# Minibinder variants against a bacterial MmcQ/YjbR family DNA-binding protein

The binder covered a surface of this MmcQ/YjbR family protein that combined strands, loops and short stretches of helix. One part presented tryptophans and a leucine, while another set a proline and a tryptophan among several lysines.

Target sequence: MTDPIRTWPELRDFAVALDLPKVEDAVSWGNPNLKAHGKLWCWWSPYIDAAIFKGAIEEREMLMQADPETFVIHDHYAKSGLVLVAGGKLDRDWAEARLRRTWRDLAPKKWLAVYDARQ

Starting binder, 68 residues in four helices and their loops: SPMTPAEQEEAIERIARRYRLSREEAREVFAAQDPDDPEDEAYLRRVREGPEDEDEDERIFRGAAGLR

The two are predicted to dock like this:
């Protein structure tokens, strides 16, 4: 089993290594992050030691119920559609699947259709 | 009502900026929209009416001062 992702530099390097187009490094209000298709994609919380991904609140609640040691929350994000994963608990297979799905969700649908047809 | 050429170019420019696309890519995305498809009409409306997604992302970082 590969080691879980523990830090922002590890997550950033892992995400960049997926070699998806339209991904860029950014700093937003002093916070390092990655954008996909010009939109916030993933980052690390400045409030708790956790990676952050886009996701539905209902999905977050289900994940937290299933595995509360891995899936965490901070009040700052409670009303946002985000899924938070505790540092050192972020499985690489889960992270890859999450990154690829959210990257697709953030893309313009027509752009994504053309992209898929070319693969 | 059909878009004028100027309105079309503005929409293409906003698509390019919003999604970090080249102008050529943005033209392809724009040209692929079907104005009779409700999803495509809604997409073009969001593009024309502003960057609401970008504002929400900024609020996440600006100390969550918005709706928190």
């Amino acid at each position: 089993m590969t080691d879980p992702i523990r830090t922002w530099p590890e997550l950033r390097d892992f995400a960049v290594a997926l070699d998806l187009p339209k991904v860029e490094d950014a700093v937003s209000w002093g916070n390092p992050n990655l954008k996909a298709h010009g939109k916030l994609w993933c980052w690390w919380s400045p409030y708790i030691d956790a990676a952050i991904f886009k996701g539905a609140i209902e999905e977050r609640e289900m994940l937290m119920q299933a595995d509360p040691e891995t899936f965490v929350i901070h009040d700052h994000y409670a009303k946002s559609g985000l899924v938070l994963v505790a540092g050192g608990k972020l499985d690489r297979d889960w992270a890859e699947a999450r990154l690829r799905r959210t990257w697709r969700d953030l893309a313009p649908k027509k752009w994504l259709a053309v992209y898929d047809a070319r693969q | 009502s059909p878009m004028t050429p100027a309105e079309q170019e503005e929409a293409i420019e906003r698509i390019a900026r919003r999604y970090r696309l080249s102008r050529e890519e943005a033209r392809e995305v724009f040209a692929a929209q079907d104005p009779d498809d409700p999803e495509d009409e809604a997409y073009l409306r969001r593009v024309r009416e502003g960057p609401e997604d970008e504002d929400e992302d900024e609020r996440i970082f600006r100390g969550a001062a918005g709706l928190r």

All structures and binding changes here were computed, and none was measured. Each trial edited the working design, meaning the best binder so far, and was compared with it. Residues belong to the binder unless marked as the target's.

## 1. Tyr19Gln/Gln33Asp

Tyr19, in helix 1, rested against target Lys39 and Pro108, and the loop residue Gln33 lay against target Lys110. The variant ranked lower and was set aside. It could not be placed reliably on the target. Losing an aromatic ring suited to proline and the lysine stem may have mattered, though neither edit was tested alone.

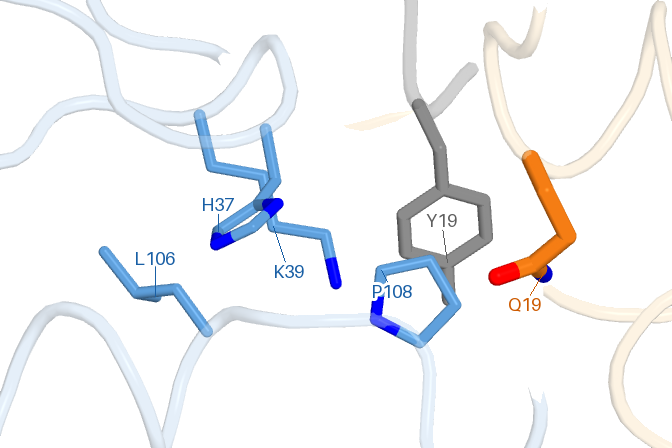
Tyr19Gln near target His37, Lys39, Leu106 and Pro108, with the old side chain gray, the new one orange and target residues blue. In every panel, a dashed line is a polar contact in that particular model; a bond that most other predictions lack is treated as absent in the text.

## 2. Leu21Arg/Glu28Gln/Ala32Ser

The loop residue Leu21 touched target Trp111. In helix 2, Glu28 grazed target Arg118 and Ala32 met target Lys110. These edits were predicted to weaken binding and were dropped. No dependable pose emerged, but arginine plausibly spoiled a nonpolar contact while bringing positive charge near target Lys22.

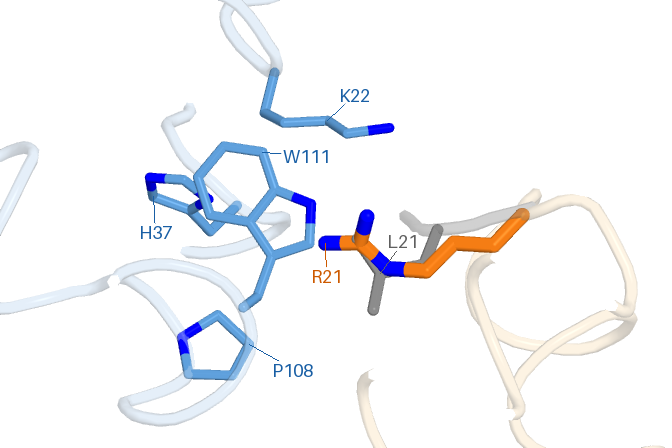
Leu21Arg, laid onto the earlier pose, with target Lys22, His37, Pro108 and Trp111.

## 3. Arg20Asp/Ser22Phe

In the loop after helix 1, Arg20 formed a salt bridge with target Glu24 and leaned on target Gly38, whereas Ser22 had no lasting contact. The variant was inferior by the score and was not kept. Its placement was uncertain, but aspartate would be expected to repel the glutamate that arginine had attracted.

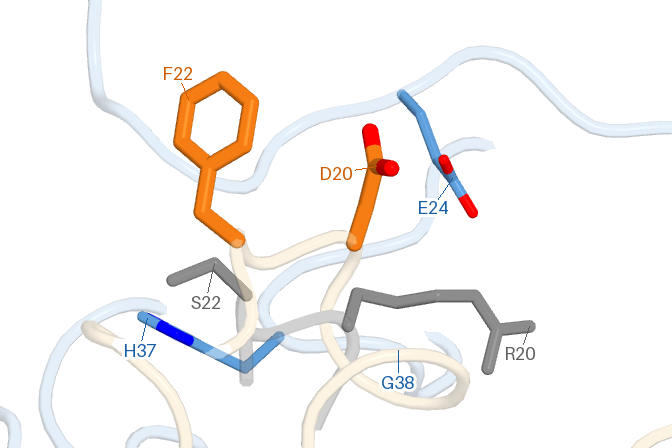
Arg20Asp/Ser22Phe with target Glu24, His37 and Gly38.

## 4. Val29Gly/Arg62Met

Val29, in helix 2, touched target Trp111, and Arg62, in the C-terminal tail, lay on target Trp29. The ranking was essentially unchanged, so the starting sequence remained the working design.

The binder shifted. Gly29 made no stable contact, while Met62 settled against target Ser28, Asn31, Asn33, Leu40 and Trp43. Binder Asp55 gained a salt bridge to target Lys54, and Ile60 left target Trp43. Gains and losses may have cancelled.

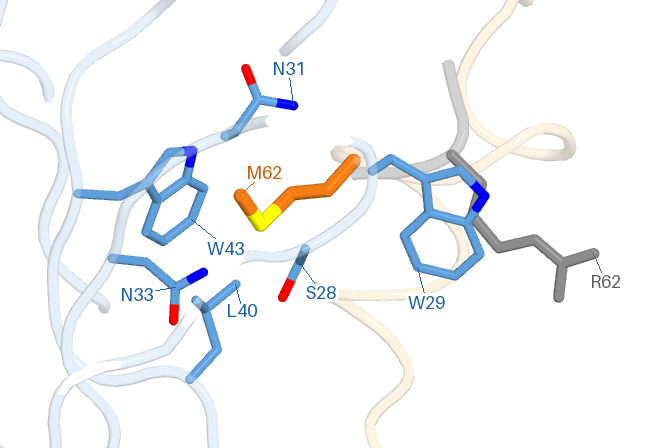
Arg62Met, with the old binder laid onto the new pose, among target Ser28, Trp29, Asn31, Asn33, Leu40 and Trp43.

## 5. Gln33Val/Asp40Ala/Arg68Glu

Gln33 lay against target Lys110, which also formed a salt bridge with Asp40 of binder helix 3. The terminal Arg68 only brushed target His76. By the model, this variant was far less likely to bind, and it was discarded. Its pose was unresolved. Removing both polar partners of the lysine was a plausible cause, although the tail edit could have contributed.

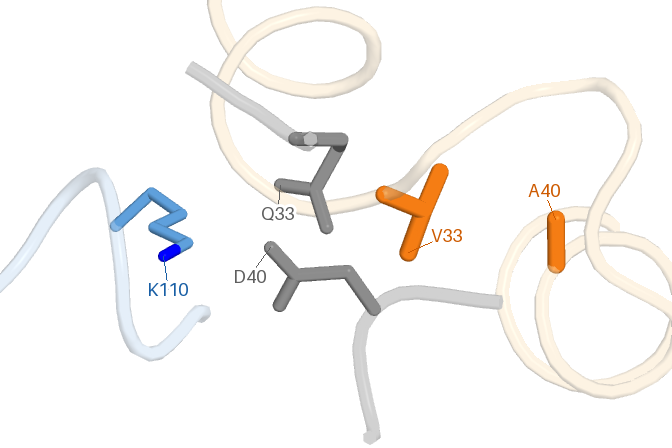
Gln33Val/Asp40Ala, laid onto the earlier pose, beside target Lys110.

## 6. Glu52Ser/Glu58Arg

Glu52, in the loop before helix 4, had no regular partner, and Glu58, within that helix, scarcely reached target Trp29. The pair was predicted to strengthen binding greatly, and the variant became the working design.

Arg58 now lay against target Trp29, while Ser52 stayed free. Val29, Glu39 and Glu56 gained packing against target Lys110, Lys109 and Leu40, respectively, and Asp53 lost its packing with target Lys39. Arginine's flat, cationic end suits an indole ring, making a cation–π interaction a reasonable explanation. Removing two acids might also have eased repulsion within this very acidic segment.

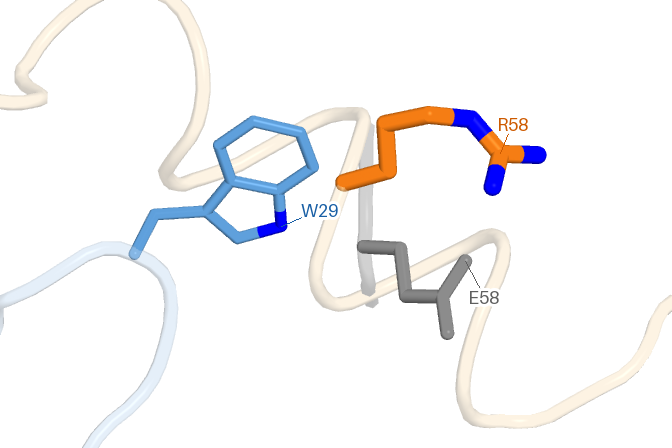
Glu58Arg beside target Trp29.

## 7. Arg20Pro/Glu56Trp/Arg68Ser

Arg20 contacted target Glu24 and Gly38 and made a backbone hydrogen bond with target Lys22. Glu56, in helix 4, touched target Leu40 and paired with target Lys54, while Arg68 skimmed target Gly30 and Asn31. The variant ranked far lower and was dropped.

Pro20 hardly reached the target, Trp56 retained only the leucine contact, and Ser68 had no stable partner. The loss of salt bridges at positions 20 and 56 probably contributed.

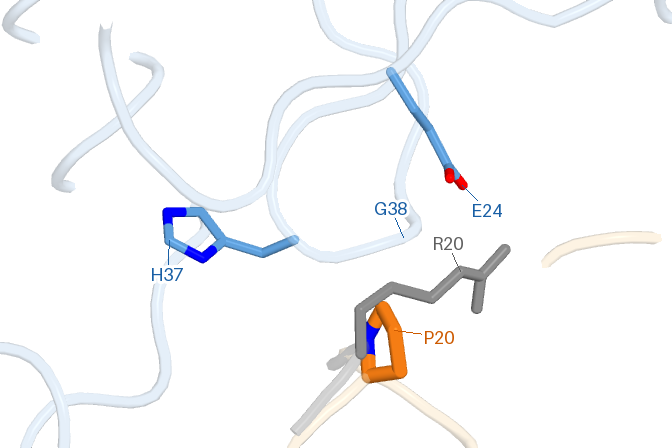
Arg20Pro with target Glu24, His37 and Gly38.

## 8. Asp40Gln/Arg62Leu/Ala64His

Asp40 paired with target Lys110, and Arg62 touched target Trp29. The tail residue Ala64 nestled against target Pro46 and Tyr47, with a backbone hydrogen bond to the latter. The edits were expected to hurt severely and were not retained. No reliable pose was found. As in trial 5, position 40 lost its charge, a possible shared cause, though histidine might also have crowded the tail.

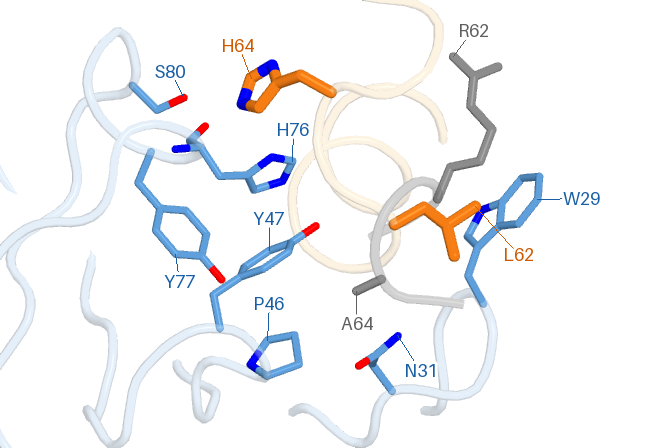
Arg62Leu/Ala64His, laid onto the earlier pose, near target Trp29, Pro46, Tyr47 and His76.

## 9. Val29Ala/Glu56Phe

Val29 sat against target Lys110 and Trp111, and Glu56 engaged target Leu40 and Lys54. By the score, the variant was far inferior, and the working design stood. The new contacts could not be established. Since glycine at position 29 had been tolerated, albeit in another context, suspicion fell more on the bulky, uncharged Phe56.

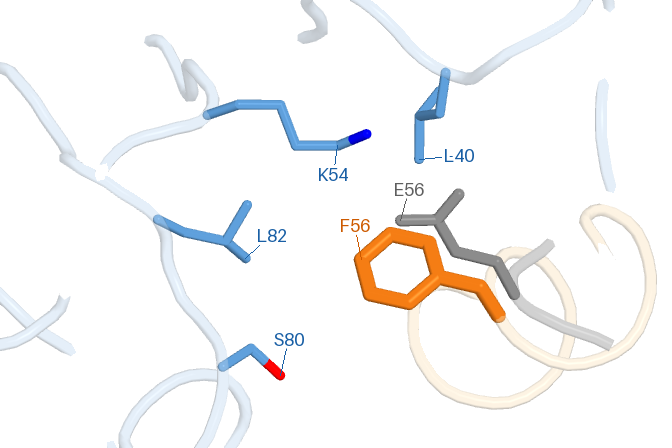
Glu56Phe with target Leu40, Lys54, Ser80 and Leu82.

## 10. Glu39Lys/Arg59Tyr/Ala65Glu

Glu39, in helix 3, formed a salt bridge with target Lys109. Arg59, in helix 4, grazed target His76 and Ser80, and Ala65, in the tail, touched target Trp29. Binding was predicted to weaken sharply, so the edits were left behind.

Binder Lys39 and Glu65 had no persistent contacts, and Tyr59 remained peripheral. Reversing the charge opposite target Lys109 likely replaced attraction with repulsion, though its share of the effect was not isolated.

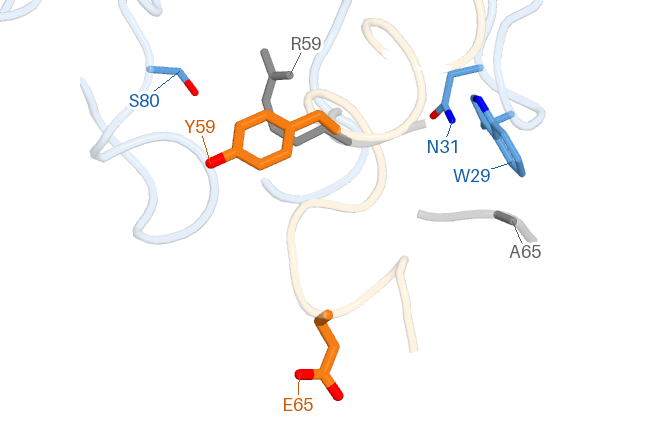
Arg59Tyr/Ala65Glu with target Trp29, Asn31 and Ser80.

## 11. Val29Ile/Ala64Pro

Val29 contacted target Lys110 and Trp111, and Ala64 contacted target Pro46 and Tyr47. The variant ranked about level with the working design and did not replace it.

Ile29 touched target Pro108 and Trp111, and Ala32 gained a backbone hydrogen bond with target Lys110. Pro64 disengaged, and Glu56 lost its packing and salt bridge. Those contacts were apparently dispensable, or else offset by the gains.

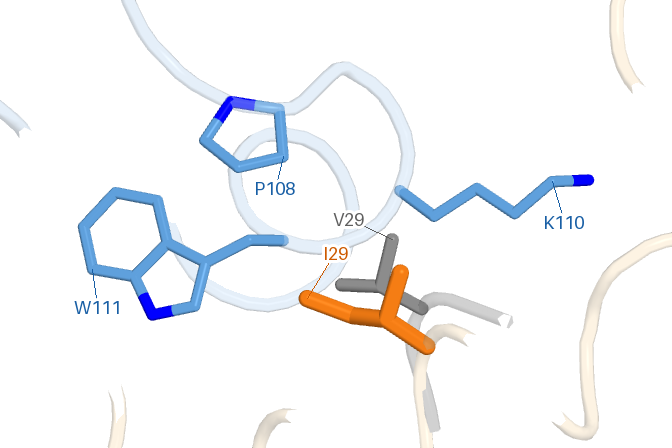
Val29Ile with target Pro108, Lys110 and Trp111.

## 12. Leu21Asp/Ile60Asn/Leu67Met

Leu21 touched target Trp111, and Leu67, in the tail, touched target Tyr47. Ile60, in helix 4, fitted against target Leu40, Trp43 and Tyr77, with a backbone hydrogen bond to target His76. The model rated the variant less likely to bind, and it was set aside.

Asp21 exchanged the tryptophan contact for a salt bridge with target Lys22. Asn60 retained only target Leu40 and Trp43, while Met67 stayed on the tyrosine. Polar groups were probably poor substitutes at the nonpolar sites of positions 21 and 60.

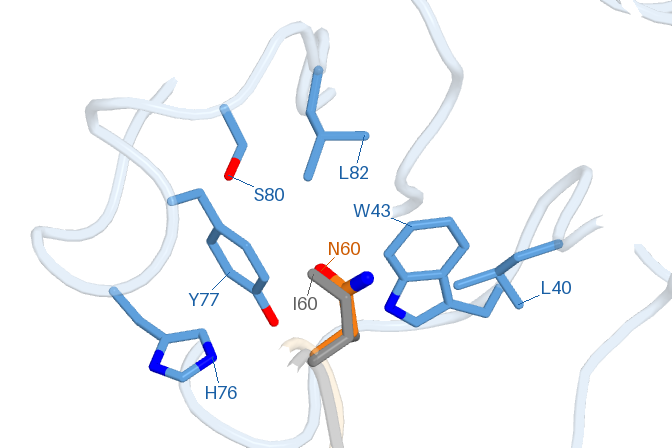
Ile60Asn among target Leu40, Trp43, His76 and Tyr77.

## 13. Val29Ile/Asp57Glu

Val29 lay on target Lys110 and Trp111. Asp57, in helix 4, hydrogen-bonded to target Ser28 and paired with target Lys35. This combination ranked lower and was not adopted.

Ile29 added target Pro108. Glu57 preserved both polar interactions and reached target Leu40, which lost contact with binder Glu56 and Ile60. Because Val29Ile had been tolerated in trial 11, the longer acid was the likelier cause, perhaps by displacing its neighbours.

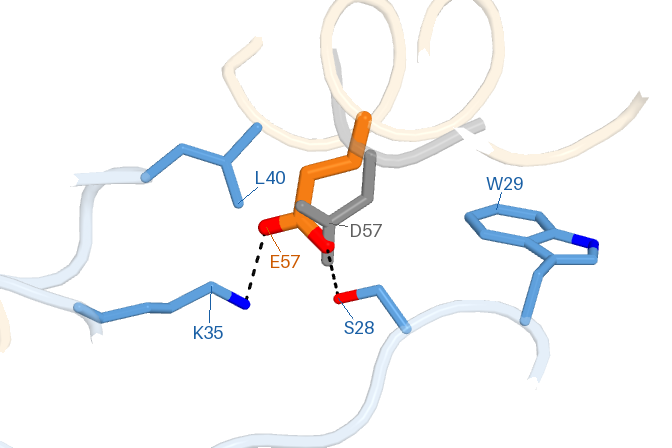
Asp57Glu with target Ser28, Trp29, Lys35 and Leu40.

## 14. Arg20Gly/Arg68Ser

Arg20 engaged target Lys22, Glu24 and Gly38, whereas Arg68 only skirted target Gly30 and Asn31. The variant was much inferior by the score and was discarded.

Gly20 made only glancing contact, and Ser68 none that lasted. Val29 also left target Lys110, and Leu67 left target Tyr47. Together with trials 3 and 7, this pointed to the Arg20 salt bridge, without excluding a role for Arg68.

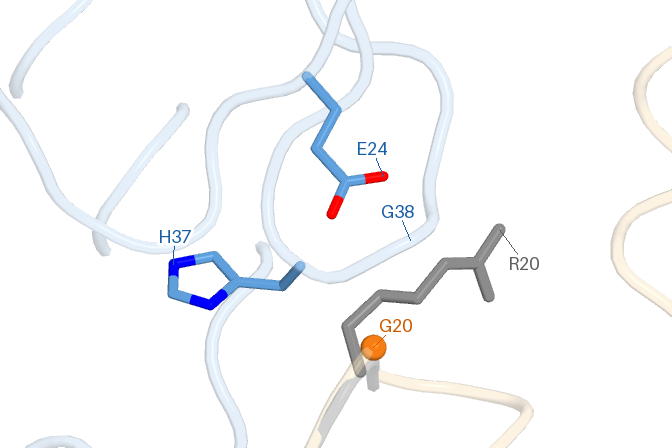
Arg20Gly with target Glu24, His37 and Gly38.

## 15. Glu39Asp/Arg62His/Leu67Lys

Glu39 paired with target Lys109, Arg62 lay on target Trp29, and Leu67 met target Tyr47. These edits were expected to hurt greatly and went no further.

Asp39 lost its partner, His62 stayed on the tryptophan, and Lys67 moved to target Pro46. Aspartate may have been too short to reach the lysine, although the tail edits could also have been costly.

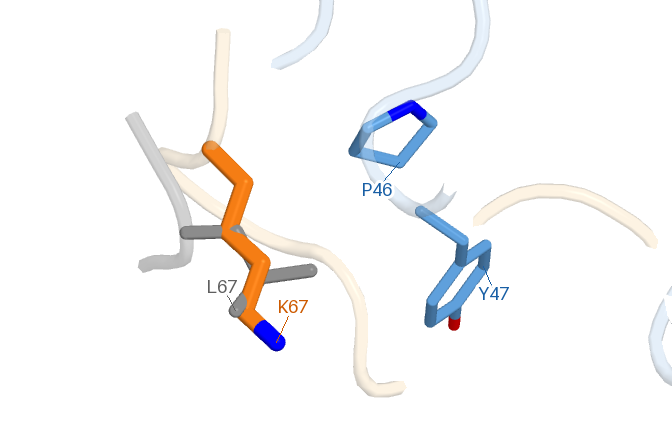
Leu67Lys with target Pro46 and Tyr47.

## 16. Tyr43Phe/Val47Ile/Ala65Gly

In helix 3, Tyr43 rested on target Pro108 and Val47 had no sustained target contact. Ala65 touched target Trp29. The variant was superior by the score and became the working design.

Phe43 kept the proline contact, while neither Ile47 nor Gly65 engaged the target. Arg18 gained a backbone hydrogen bond with target Lys39, and Arg20 added packing against target Glu24. Glu56 let go of target Leu40 and Lys54. Contacts at the edited positions did not explain the gain; better packing within the binder was one possibility.

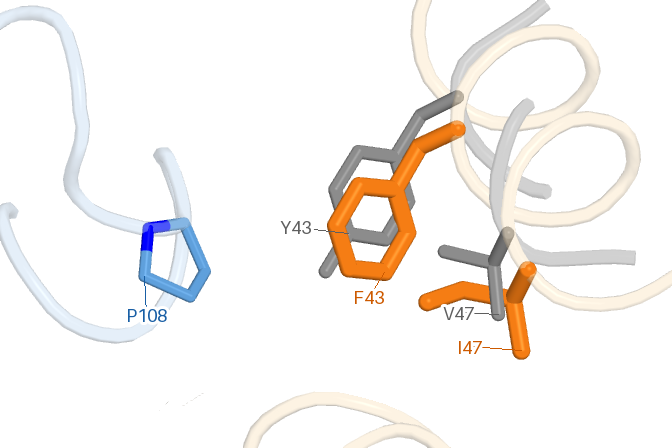
Tyr43Phe/Val47Ile with target Pro108.

## 17. Ile60Tyr/Phe61Val

These helix 4 neighbours both touched target Leu40 and Trp43. Ile60 also made a backbone hydrogen bond with target His76, and Phe61 spread over target Ser28, Trp29 and Asn31. Predicted binding was about the same, and the working design was retained.

Tyr60 kept its packing and extended to target Lys54, Ser80 and Leu82. Val61 rested only on target Asn31 but took over the backbone bond. The larger residue may have compensated for the smaller one.

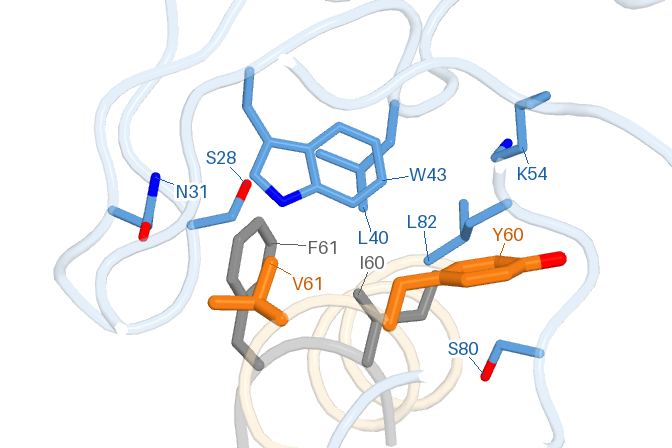
Ile60Tyr/Phe61Val with target Ser28, Asn31, Leu40, Trp43, Lys54, Ser80 and Leu82.

## The final design and the target's preferences

The best design came from trial 16. It carried Glu52Ser/Glu58Arg and Tyr43Phe/Val47Ile/Ala65Gly, ranked far higher than the start, and had a confidently predicted interface.

Final sequence: SPMTPAEQEEAIERIARRYRLSREEAREVFAAQDPDDPEDEAFLRRIREGPSDEDEDRRIFRGAGGLR

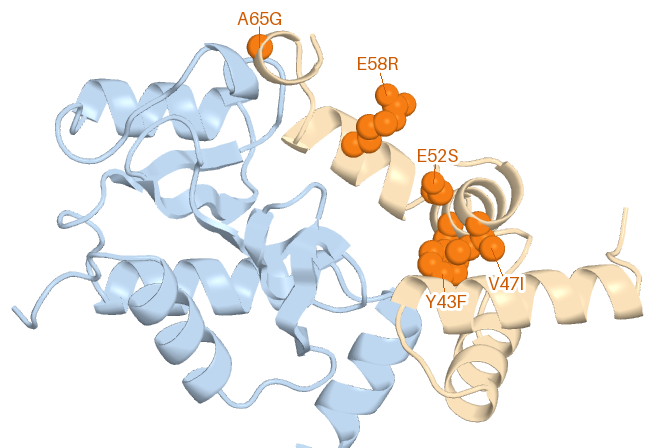
The final complex, with the target pale blue, the binder pale orange and side chains that differ from the start as orange spheres.

The predictions favored nonpolar or aromatic side chains on two target patches. Binder Ile60 and Phe61 covered target Leu40 and Trp43, with some freedom in which position held the ring. Tyr19 and Phe43 met target Pro108, while Leu21 and the more tolerant position 29 met target Trp111.

Around these patches, they favored matched charges: Arg20 for target Glu24, and Glu25, Glu39, Asp40, Asp53 and Asp57 for target Lys22, Lys109, Lys110, Lys39 and Lys35, respectively. Length appeared to matter too, with glutamate preferred at binder position 39 and aspartate at 57. Arginines at 58 and 62 suited target Trp29.

Because edits always came in groups, each single-position preference remained an inference. On that basis, the predictions argued against replacing Arg20, removing the acids at binder positions 39 and 40, putting a charge at 21, using polar amides at 19 or 60, and placing large aromatic rings at 56.